Minibinder design against a bacterial ATPase

The target was a bacterial ATPase, or possibly one domain of it, and the binder was a 63-residue minibinder.

Target sequence: METLSFTILIHADVKTVWHKMLDDKSYRIWTEAFHAGSYYEGSWERGSIIRFLGPDENGAIGGMYSRVKENIMYQFISIEHLGMINNGVVDTESEEVKKWTPSFENYTFKEQGSGKTELIIEMQTVEEYKAMFEDMWPKALKALKDLCEVG

Starting binder sequence: SRAARRRLERLYRKYGMTPEEQAEFEELLRTGPPFAAGAPDPTSNPEALEILLRDFLRRFRRR

Here is the predicted structure of the unmutated complex.
Amino acid sequence: METLSFTILIHADVKTVWHKMLDDKSYRIWTEAFHAGSYYEGSWERGSIIRFLGPDENGAIGGMYSRVKENIMYQFISIEHLGMINNGVVDTESEEVKKWTPSFENYTFKEQGSGKTELIIEMQTVEEYKAMFEDMWPKALKALKDLCEVG
Amino acid sequence: SRAARRRLERLYRKYGMTPEEQAEFEELLRTGPPFAAGAPDPTSNPEALEILLRDFLRRFRRR
């Protein structure tokens, strides 16, 4: 397991960046850069189960079964990925899933003054997936930045 | 699935993949982690899938 880090400076205050990143409507917008039809079900409250979902190529819904490990409002989110969801069936126990679980995806929001925020993404992955994430995250973060700076 | 199969077969032709390469790539997809929270299925993003496949082939074809 490796930890990847991505950083972007957004010309908006931390409250704007936080809500654009995490609220249901805007989450669906900026995450389109990752995955067509990406959404979540659940709560960002600390300790809550949250399901990150999207249609596969058939339109069947699958995704990740996760827990919000930490939520420090306007400062920090830690997501603990626990397993996969396939056609509504949660898998936290298979040998395939156990190879990469638990894994963490952390968001840090740093106020930079003058209406600016530094957003830092840290995530765990395997070596074979590194190049893909190094391409995807900058594109998704650019979409989030554009969404924050439109208004 | 049909759409995922079509995407994979197009890529297999594009990169001239052998049956062994195809089988190993499909094993990577089966056993690998999901993407990030916003990207739960790699086969649903054709650009991401192609990047994953190109990196796989670079590693697999190394001598």
């Amino acid at each position: 397991m490796e930890t990847l880090s991505f950083t972007i400076l957004i010309h908006a205050d931390v409250k704007t960046v936080w809500h654009k990143m995490l609220d249901d409507k805007s989450y669906r917008i900026w995450t389109e850069a990752f995955h067509a039809g990406s959404y979540y079900e659940g709560s960002w409250e600390r300790g809550s189960i949250i399901r990150f979902l999207g249609p596969d190529e058939n339109g069947a819904i699958g995704g990740m079964y996760s827990r919000v490990k930490e939520n420090i409002m306007y400062q920090f989110i830690s997501i603990e990925h626990l397993g996969m969801i396939n056609n509504g069936v949660v898998d936290t126990e298979s040998e395939e899933v156990k190879k990469w679980t638990p894994s963490f995806e952390n968001y840090t929001f740093k106020e930079q003054g003058s209406g600016k925020t530094e957003l830092i993404i840290e995530m765990q992955t395997v070596e074979e997936y590194k190049a893909m994430f190094e391409d995807m995250w900058p594109k998704a973060l650019k979409a989030l930045k554009d969404l924050c700076e439109v208004g | 699935s049909r759409a995922a199969r079509r995407r994979l077969e197009r890529l297999y032709r594009k990169y001239g993949m052998t049956p062994e390469e195809q089988a190993e790539f499909e094993e990577l997809l089966r056993t690998g982690p999901p993407f990030a929270a916003g990207a739960p299925d790699p086969t649903s993003n054709p650009e991401a899938l192609e990047i994953l496949l190109r990196d796989f082939l670079r590693r697999f074809r190394r001598r």

The target's site combined aromatic residues and methionines (Tyr27, Phe34, Phe52, Met64, Trp100, Tyr129, Met132, Phe133, Met136, Trp137) with acidic groups such as Glu57, Glu96 and Glu105. The binder met it with three helices and a long loop between the second and third. All structures and effects on binding described here came from computation, and none was measured. Every swap was in the binder, and each mutant was built on and compared with the running best, initially the starting design.

Mutant 1. Computed for Pro40→Tyr/Ile51→His: weaker binding to the target. Tyr40, in the loop, hydrogen-bonded to the backbone of target Gly54 but lost the proline's contact with target Phe52. His51, in the third helix, gained a hydrogen bond to target Asp135 and left target Ala131. The new polar bonds apparently did not repay the lost packing.

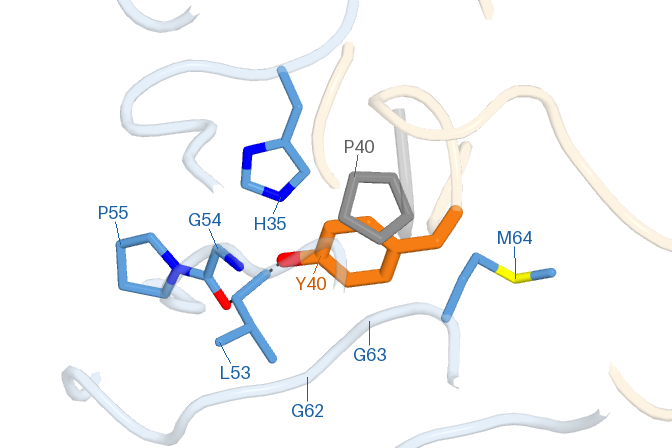
Pro40→Tyr near target His35, Leu53, Gly54 and Gly63, with the old side chain in gray, the new one in orange and target residues in blue. In every panel, a dashed line is a polar contact in that particular model; only those that persist from model to model count as bonds in the text.

Mutant 2. Our calculations indicated that Pro34→Met/Gly38→Leu disfavored complex formation. Pro34 had rested against target Met64, Met84 and Trp100, whereas methionine kept only Met84. Leu38 reached target Met132 but gave up the glycine's backbone hydrogen bonds to target Tyr27 and Ser38. A bulky side chain may have prevented this part of the loop from seating closely.

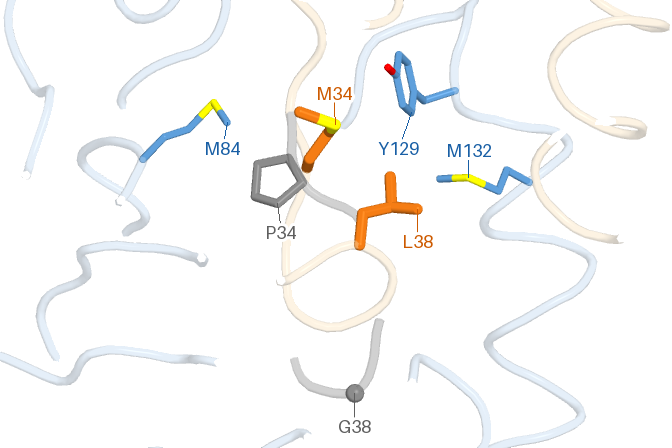
Gly38→Leu and Pro34→Met near target Met84, Tyr129 and Met132, with the old binder laid onto the new pose.

Mutant 3. Predicted affinity after Leu29→Ile/Asp41→Asn stood about level with that of the running best. Either side chain at position 29, in the second helix, only grazed target Tyr129. Asn41 removed a negative charge near target Glu57 but found no steady partner. Binder Ala37 meanwhile traded its contacts with target Tyr27, Phe52 and Glu105 for a hydrogen bond to target Ser38.

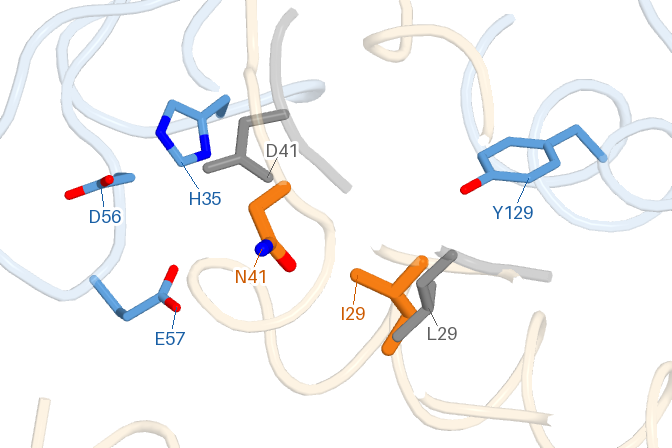
Asp41→Asn and Leu29→Ile near target His35, Asp56, Glu57 and Tyr129.

Mutant 4. Leu28→Lys/Thr31→Asp came out as a predicted loss for binding. In the second helix, Leu28 had lain against target Glu128 and Tyr129 and made a backbone hydrogen bond to the latter, while lysine hardly reached Tyr129. Asp31 put a negative charge beside target Glu96, where threonine had packed. Lost packing and charge repulsion were both plausible causes.

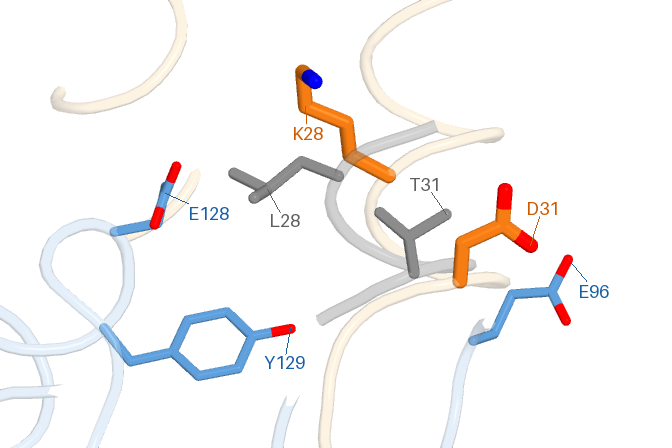
Thr31→Asp and Leu28→Lys near target Glu96, Glu128 and Tyr129.

Mutant 5. Modelled binding under Ala3→Gln/Leu28→Phe was impaired. Gln3, in the first helix, lost the alanine's contact with target Glu57. Phe28 still packed against target Glu128 and Tyr129, but without the backbone hydrogen bond. As with lysine, replacing Leu28 may have disturbed the fit against Tyr129.

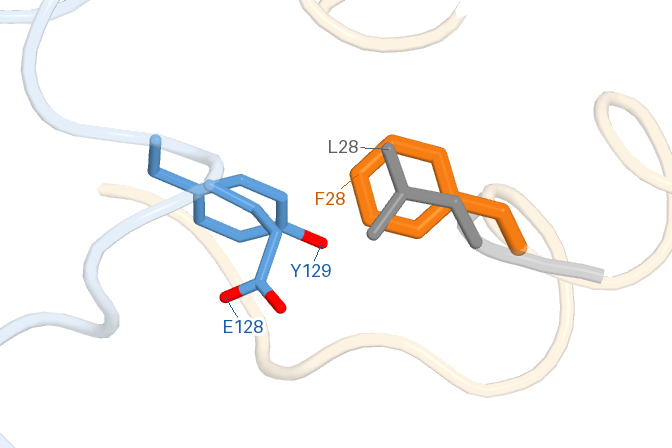
Leu28→Phe near target Glu128 and Tyr129.

Mutant 6. Our model suggested that Pro33→Gly/Ser44→Glu enhanced recognition of the target. Gly33 gave up most of the proline's packing on target Trp100, Val126 and Tyr129, but neighboring Pro34 gained a backbone hydrogen bond to target Thr125, and binder Thr31 bonded to Tyr129. Glu44 kept the serine's contact with target His35 and exchanged a bond to the backbone of target Pro55 for packing on target Asp56. Glycine's flexibility may have let the loop settle, although neither swap was tested alone. Both were carried forward in the new running best.

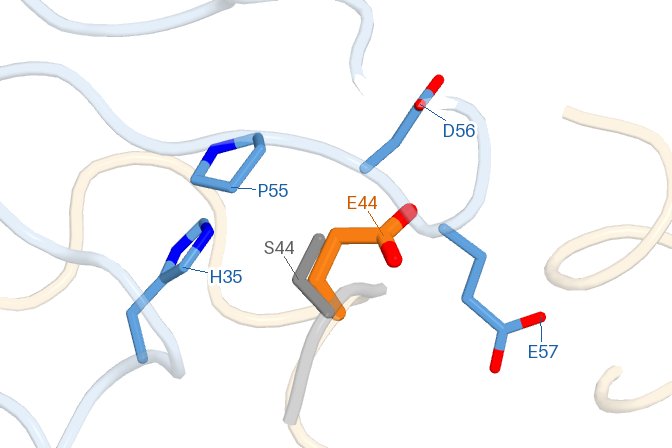
Ser44→Glu near target His35, Pro55, Asp56 and Glu57.

Mutant 7. Computed for Gly32→Ala/Phe35→Gln: essentially unaltered binding. Of the phenylalanine's partners, target Met64, Met84, Tyr129 and Phe133, glutamine kept only Met64. Ala32 added a backbone hydrogen bond to target Trp100, which glycine had only brushed. The effects may have cancelled, or the ring may have mattered less than its contacts implied. The pair was not kept.

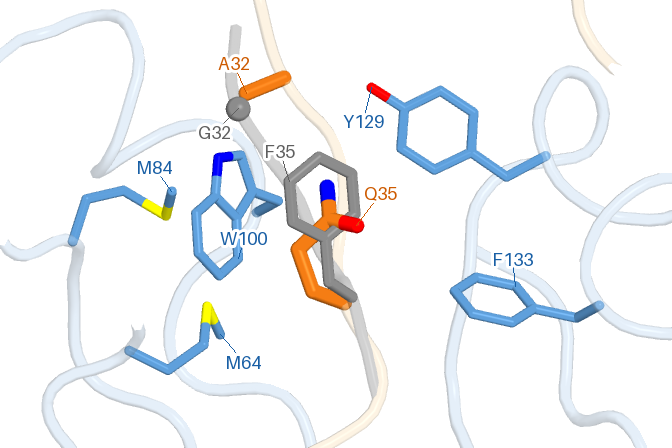
Phe35→Gln and Gly32→Ala near target Met64, Met84, Trp100, Tyr129 and Phe133.

Mutant 8. Our calculations indicated that Ala39→Leu/Glu44→Asp disfavored complex formation. Leu39 kept the contact with target Phe34 and added target Met132. The shorter Asp44 still touched target His35 and Asp56, but now held its charge close to that of Asp56. Binder Thr31 and Asp41 also lost hydrogen bonds to the target, suggesting that the loop had been disturbed.

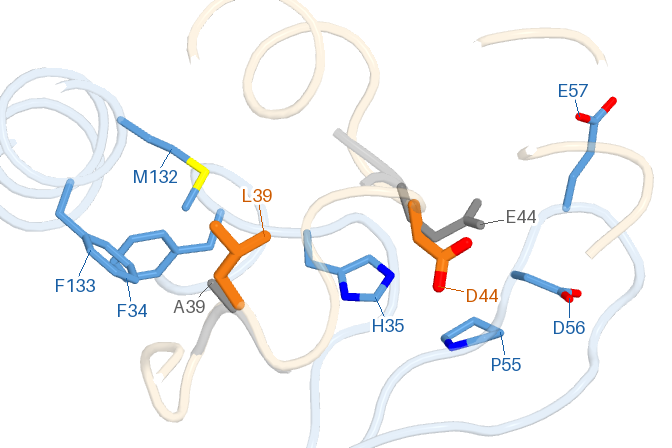
Glu44→Asp and Ala39→Leu near target Phe34, His35, Asp56 and Met132.

Mutant 9. Predicted affinity after Arg7→Lys/Phe35→Tyr stood above that of the running best. Lys7, in the first helix, preserved the arginine's salt bridge to target Glu57. Tyr35 packed against the same target residues as phenylalanine: Met64, Met84, Tyr129 and Phe133. Binder Thr31 lost its bond to Tyr129, so the contacts did not explain the gain. Both swaps joined the running best.

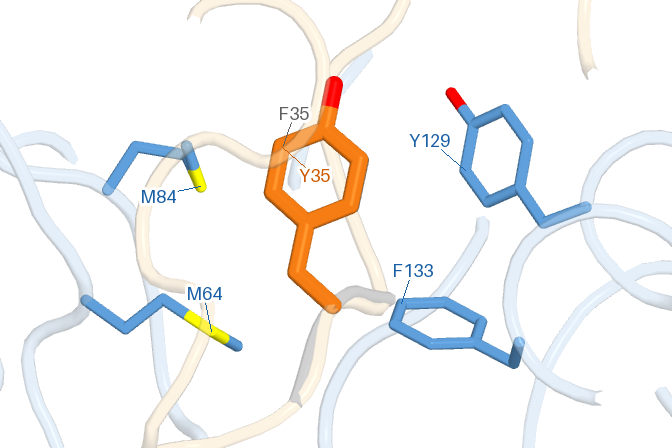
Phe35→Tyr near target Met64, Met84, Tyr129 and Phe133.

Mutant 10. Gly33→Pro/Tyr35→Trp came out as a large predicted loss for binding. The pose shifted, and proline regained its earlier packing on target Trp100, Val126 and Tyr129. Trp35 left target Met64 and Met84 and picked up target Phe34, Met132 and Met136. A stiffer backbone and a larger ring may together have forced a poorer fit.

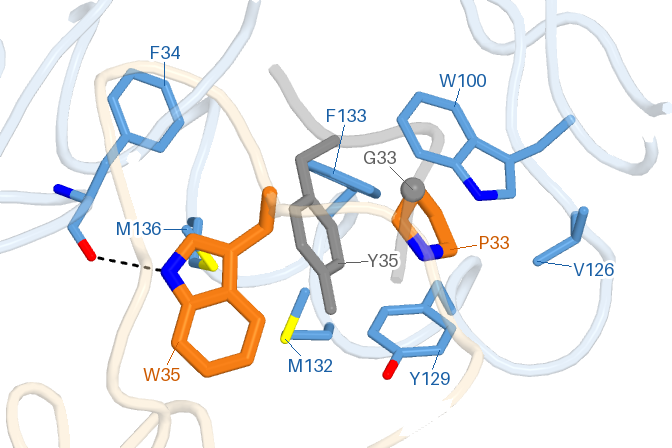
Tyr35→Trp and Gly33→Pro near target Phe34, Trp100, Val126, Tyr129 and Met132.

Mutant 11. Modelled binding under Ala37→Gly/Pro42→Leu was greatly impaired. Ala37 had packed on target Phe52 and made backbone hydrogen bonds to target Tyr27 and Glu105, all of which glycine lost as the pose shifted. Leu42 kept the proline's contact with target Met132 but not Met136. Both swaps freed the backbone, which probably made the loop's bound shape harder to hold.

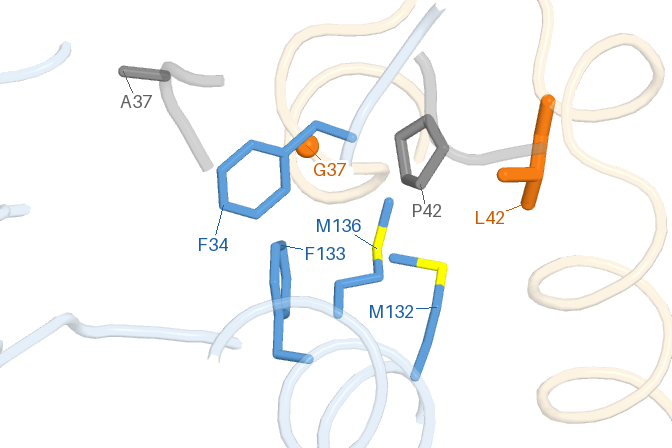
Ala37→Gly and Pro42→Leu near target Phe34, Met132, Phe133 and Met136, with the old binder laid onto the new pose.

Mutant 12. Our model suggested that Ala3→Val/Asp55→Ser had little effect on recognition of the target. Val3 no longer touched target Glu57, and Ser55, in the third helix, kept only a trace of the aspartate's contact with target Ala131. These contacts seemed dispensable, which also made Leu28→Phe the likelier cause of the loss in mutant 5. The running best stayed unchanged.

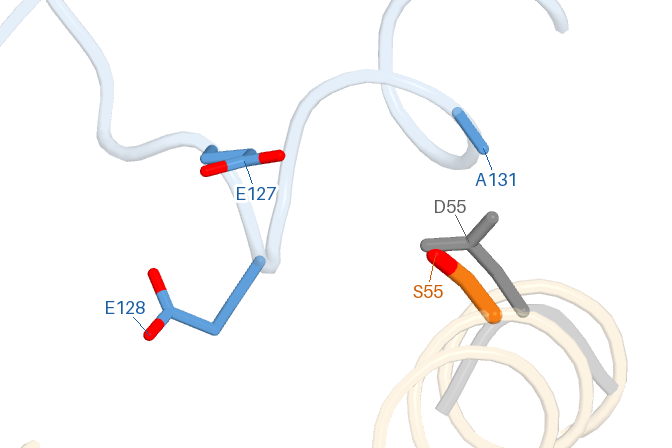
Asp55→Ser near target Glu127, Glu128 and Ala131.

Mutant 13. Computed for Tyr35→Trp/Ala39→Val: weaker binding to the target. Trp35 held on to target Met64, Met84 and Tyr129 but lost Phe133. Val39 added target Met136 to its contact with target Phe34. Nearby, binder Ala36 left target Trp137 and binder Gly38 lost its bond to target Tyr27, so the extra bulk may have pushed the loop's center out of place.

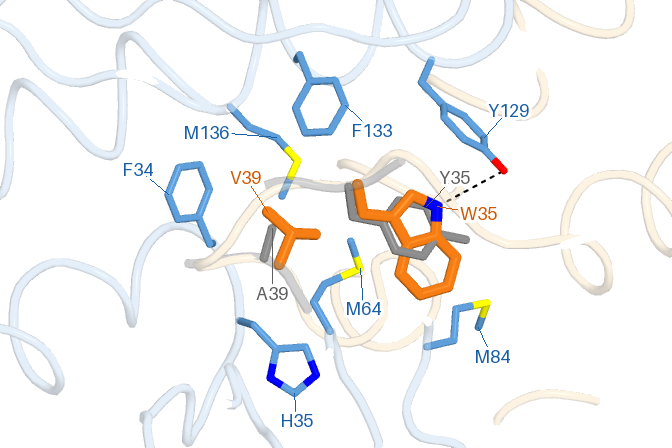
Tyr35→Trp and Ala39→Val near target Phe34, Met64, Tyr129, Phe133 and Met136.

Mutant 14. Our calculations indicated that Pro34→Asn/Asp41→Thr strongly disfavored complex formation. Asn34 hydrogen-bonded to target Ser103 and the backbone of target Gln124, but lost the proline's packing on target Met1 and Trp100 and its backbone bond to target Thr125. Thr41 added hydrogen bonds to target His35 and Pro55. Since position 41 had tolerated asparagine, the loss of proline's rigid, nonpolar ring was the likelier cause.

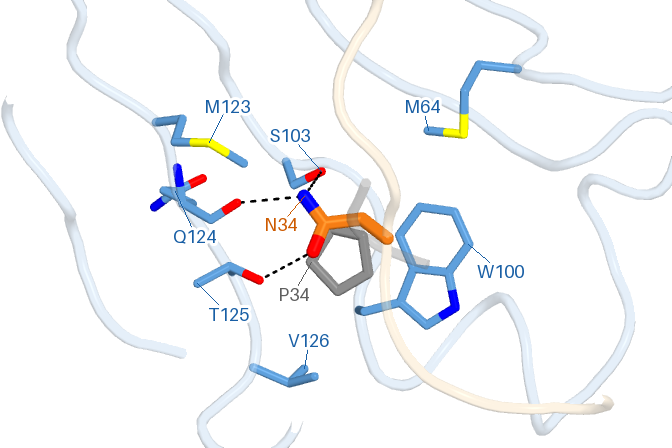
Pro34→Asn near target Trp100, Ser103, Gln124 and Thr125.

Mutant 15. Predicted affinity after Lys7→Tyr/Gly38→Ala stood far below that of the running best. The complex could not be modelled reliably, so new contacts were unknown. Tyrosine could not replace the salt bridge to target Glu57, and even a methyl group at position 38 may have crowded the backbone's approach to target Tyr27 and Ser38.

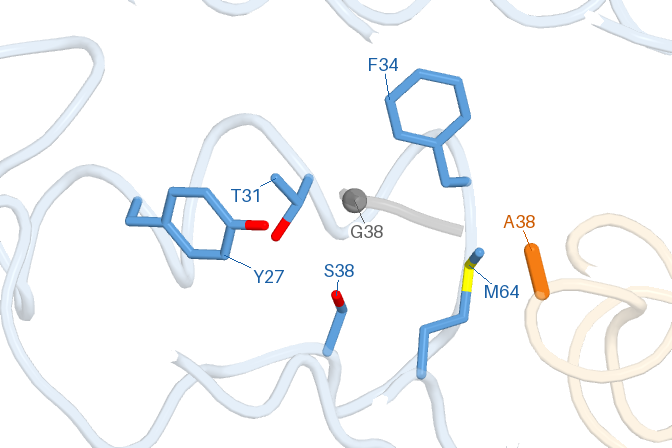
Gly38→Ala near target Tyr27, Thr31, Phe34 and Ser38, with the mutant laid onto the earlier design's pose.

Mutant 16. Ala37→Glu/Pro40→Asp came out as a severe predicted loss for binding. No trustworthy binding geometry emerged. Ala37 had sat by target Phe52 and Glu105, and Pro40 against target His35, Phe52, Leu53 and Gly63. Burying acids in these places would be expected to cost their hydration and risk repulsion from Glu105.

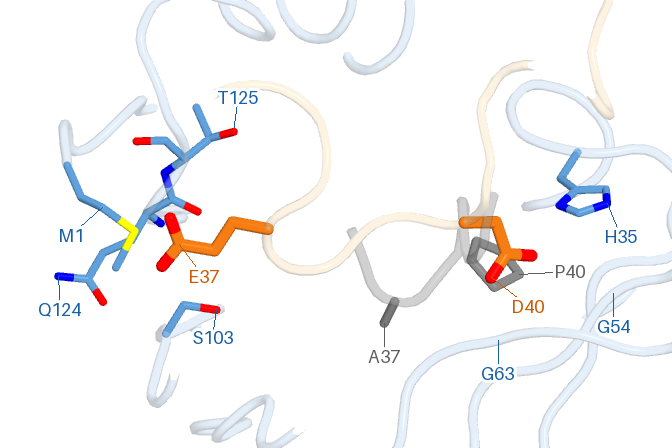
Pro40→Asp and Ala37→Glu near target His35, Gly54, Gly63, Ser103 and Thr125, with the mutant laid onto the earlier design's pose.

Mutant 17. Modelled binding under Gly38→Thr/Asp55→Phe was greatly impaired. The binder's placement was again too uncertain to read contacts from. Phenylalanine may have been too large beside target Ala131, but the simpler inference was that branched threonine, like leucine and alanine, did not fit where glycine had bonded to target Tyr27 and Ser38.

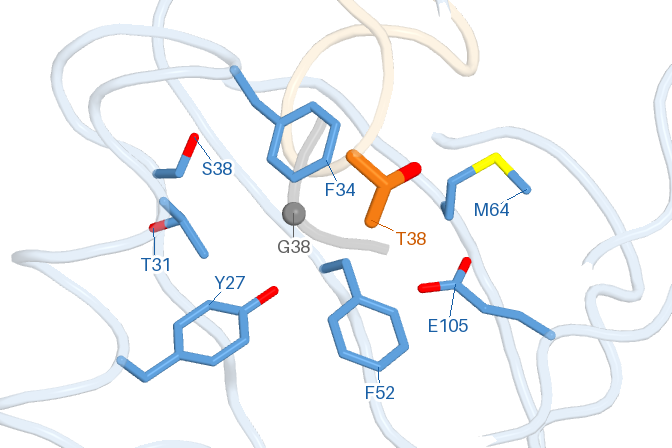
Gly38→Thr near target Tyr27, Phe34, Ser38, Phe52 and Glu105.

Mutant 18. Our model suggested that Lys7→Asn/Ala36→Trp strongly hindered recognition of the target. Asn7 lost the salt bridge to target Glu57. Ala36 had nestled among target Met123, Phe133 and Trp137, whereas tryptophan only skimmed target Phe34 and Phe133. Binder Ala37 also lost its bonds to target Tyr27 and Glu105, as though the large ring had kept the loop out of its pocket.

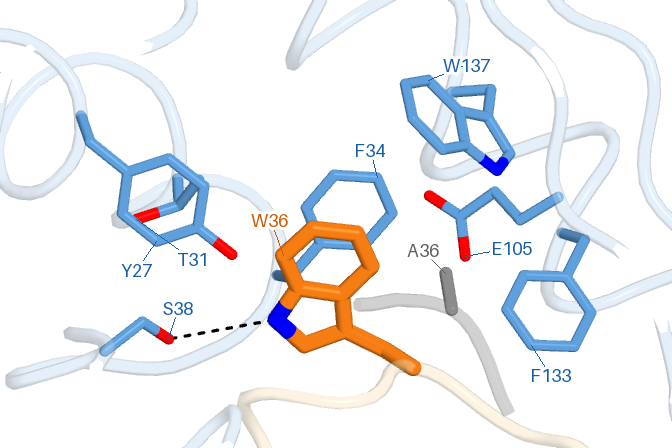
Ala36→Trp near target Tyr27, Phe34, Glu105, Phe133 and Trp137.

Mutant 19. Computed for Ala39→Val/Glu44→Asp: weaker binding to the target. Val39 again reached target Met136, while binder Ala36 again left target Trp137. Asp44 kept target His35 and Asp56 and escaped the charge of target Glu57, but lost the glutamate's hydrogen bond to that residue's backbone. Either crowding at position 39 or shorter reach at 44 could have been responsible.

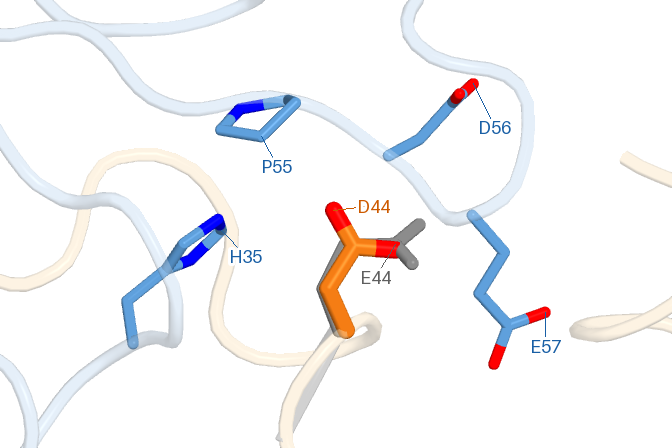
Glu44→Asp near target His35, Pro55, Asp56 and Glu57.

The overall best was mutant 9, carrying Arg7→Lys/Pro33→Gly/Phe35→Tyr/Ser44→Glu. Its interface was modelled with confidence, and its predicted binding was far better than that of the starting design.

Final binder sequence: SRAARRKLERLYRKYGMTPEEQAEFEELLRTGGPYAAGAPDPTENPEALEILLRDFLRRFRRR

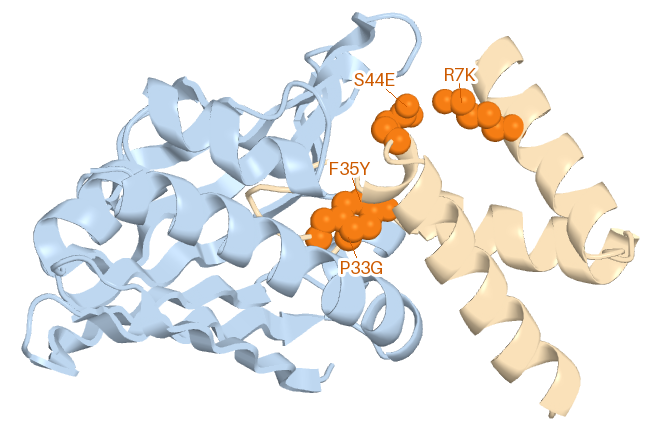
The whole final complex, with the target in pale blue, the binder in pale orange and side chains that differ from the start as orange spheres.

The predictions favored an interface carried by a closely fitted binder loop, though paired swaps left each position's share an inference. Its center needed small residues: Ala36 against target Met123, Phe133 and Trp137, Ala37 and Gly38 bringing their backbone to target Tyr27, Ser38 and Glu105, and Ala39 on target Phe34. Around these, the models preferred prolines at 34, 40 and 42, flexible glycine at 33, tyrosine at 35 and glutamate over aspartate at 44. In the helices they favored leucine at 28 against target Tyr129 and a positive side chain at 7 for target Glu57. Binder positions 3, 29, 41 and 55 accepted some modest changes.

The predictions argued against any side chain at binder position 38, added bulk at 36 or 39, tryptophan at 35, glycine at 37, and acids at 31, 37 or 40. Extra contacts were generally not predicted to help when they came at the expense of the loop's fit.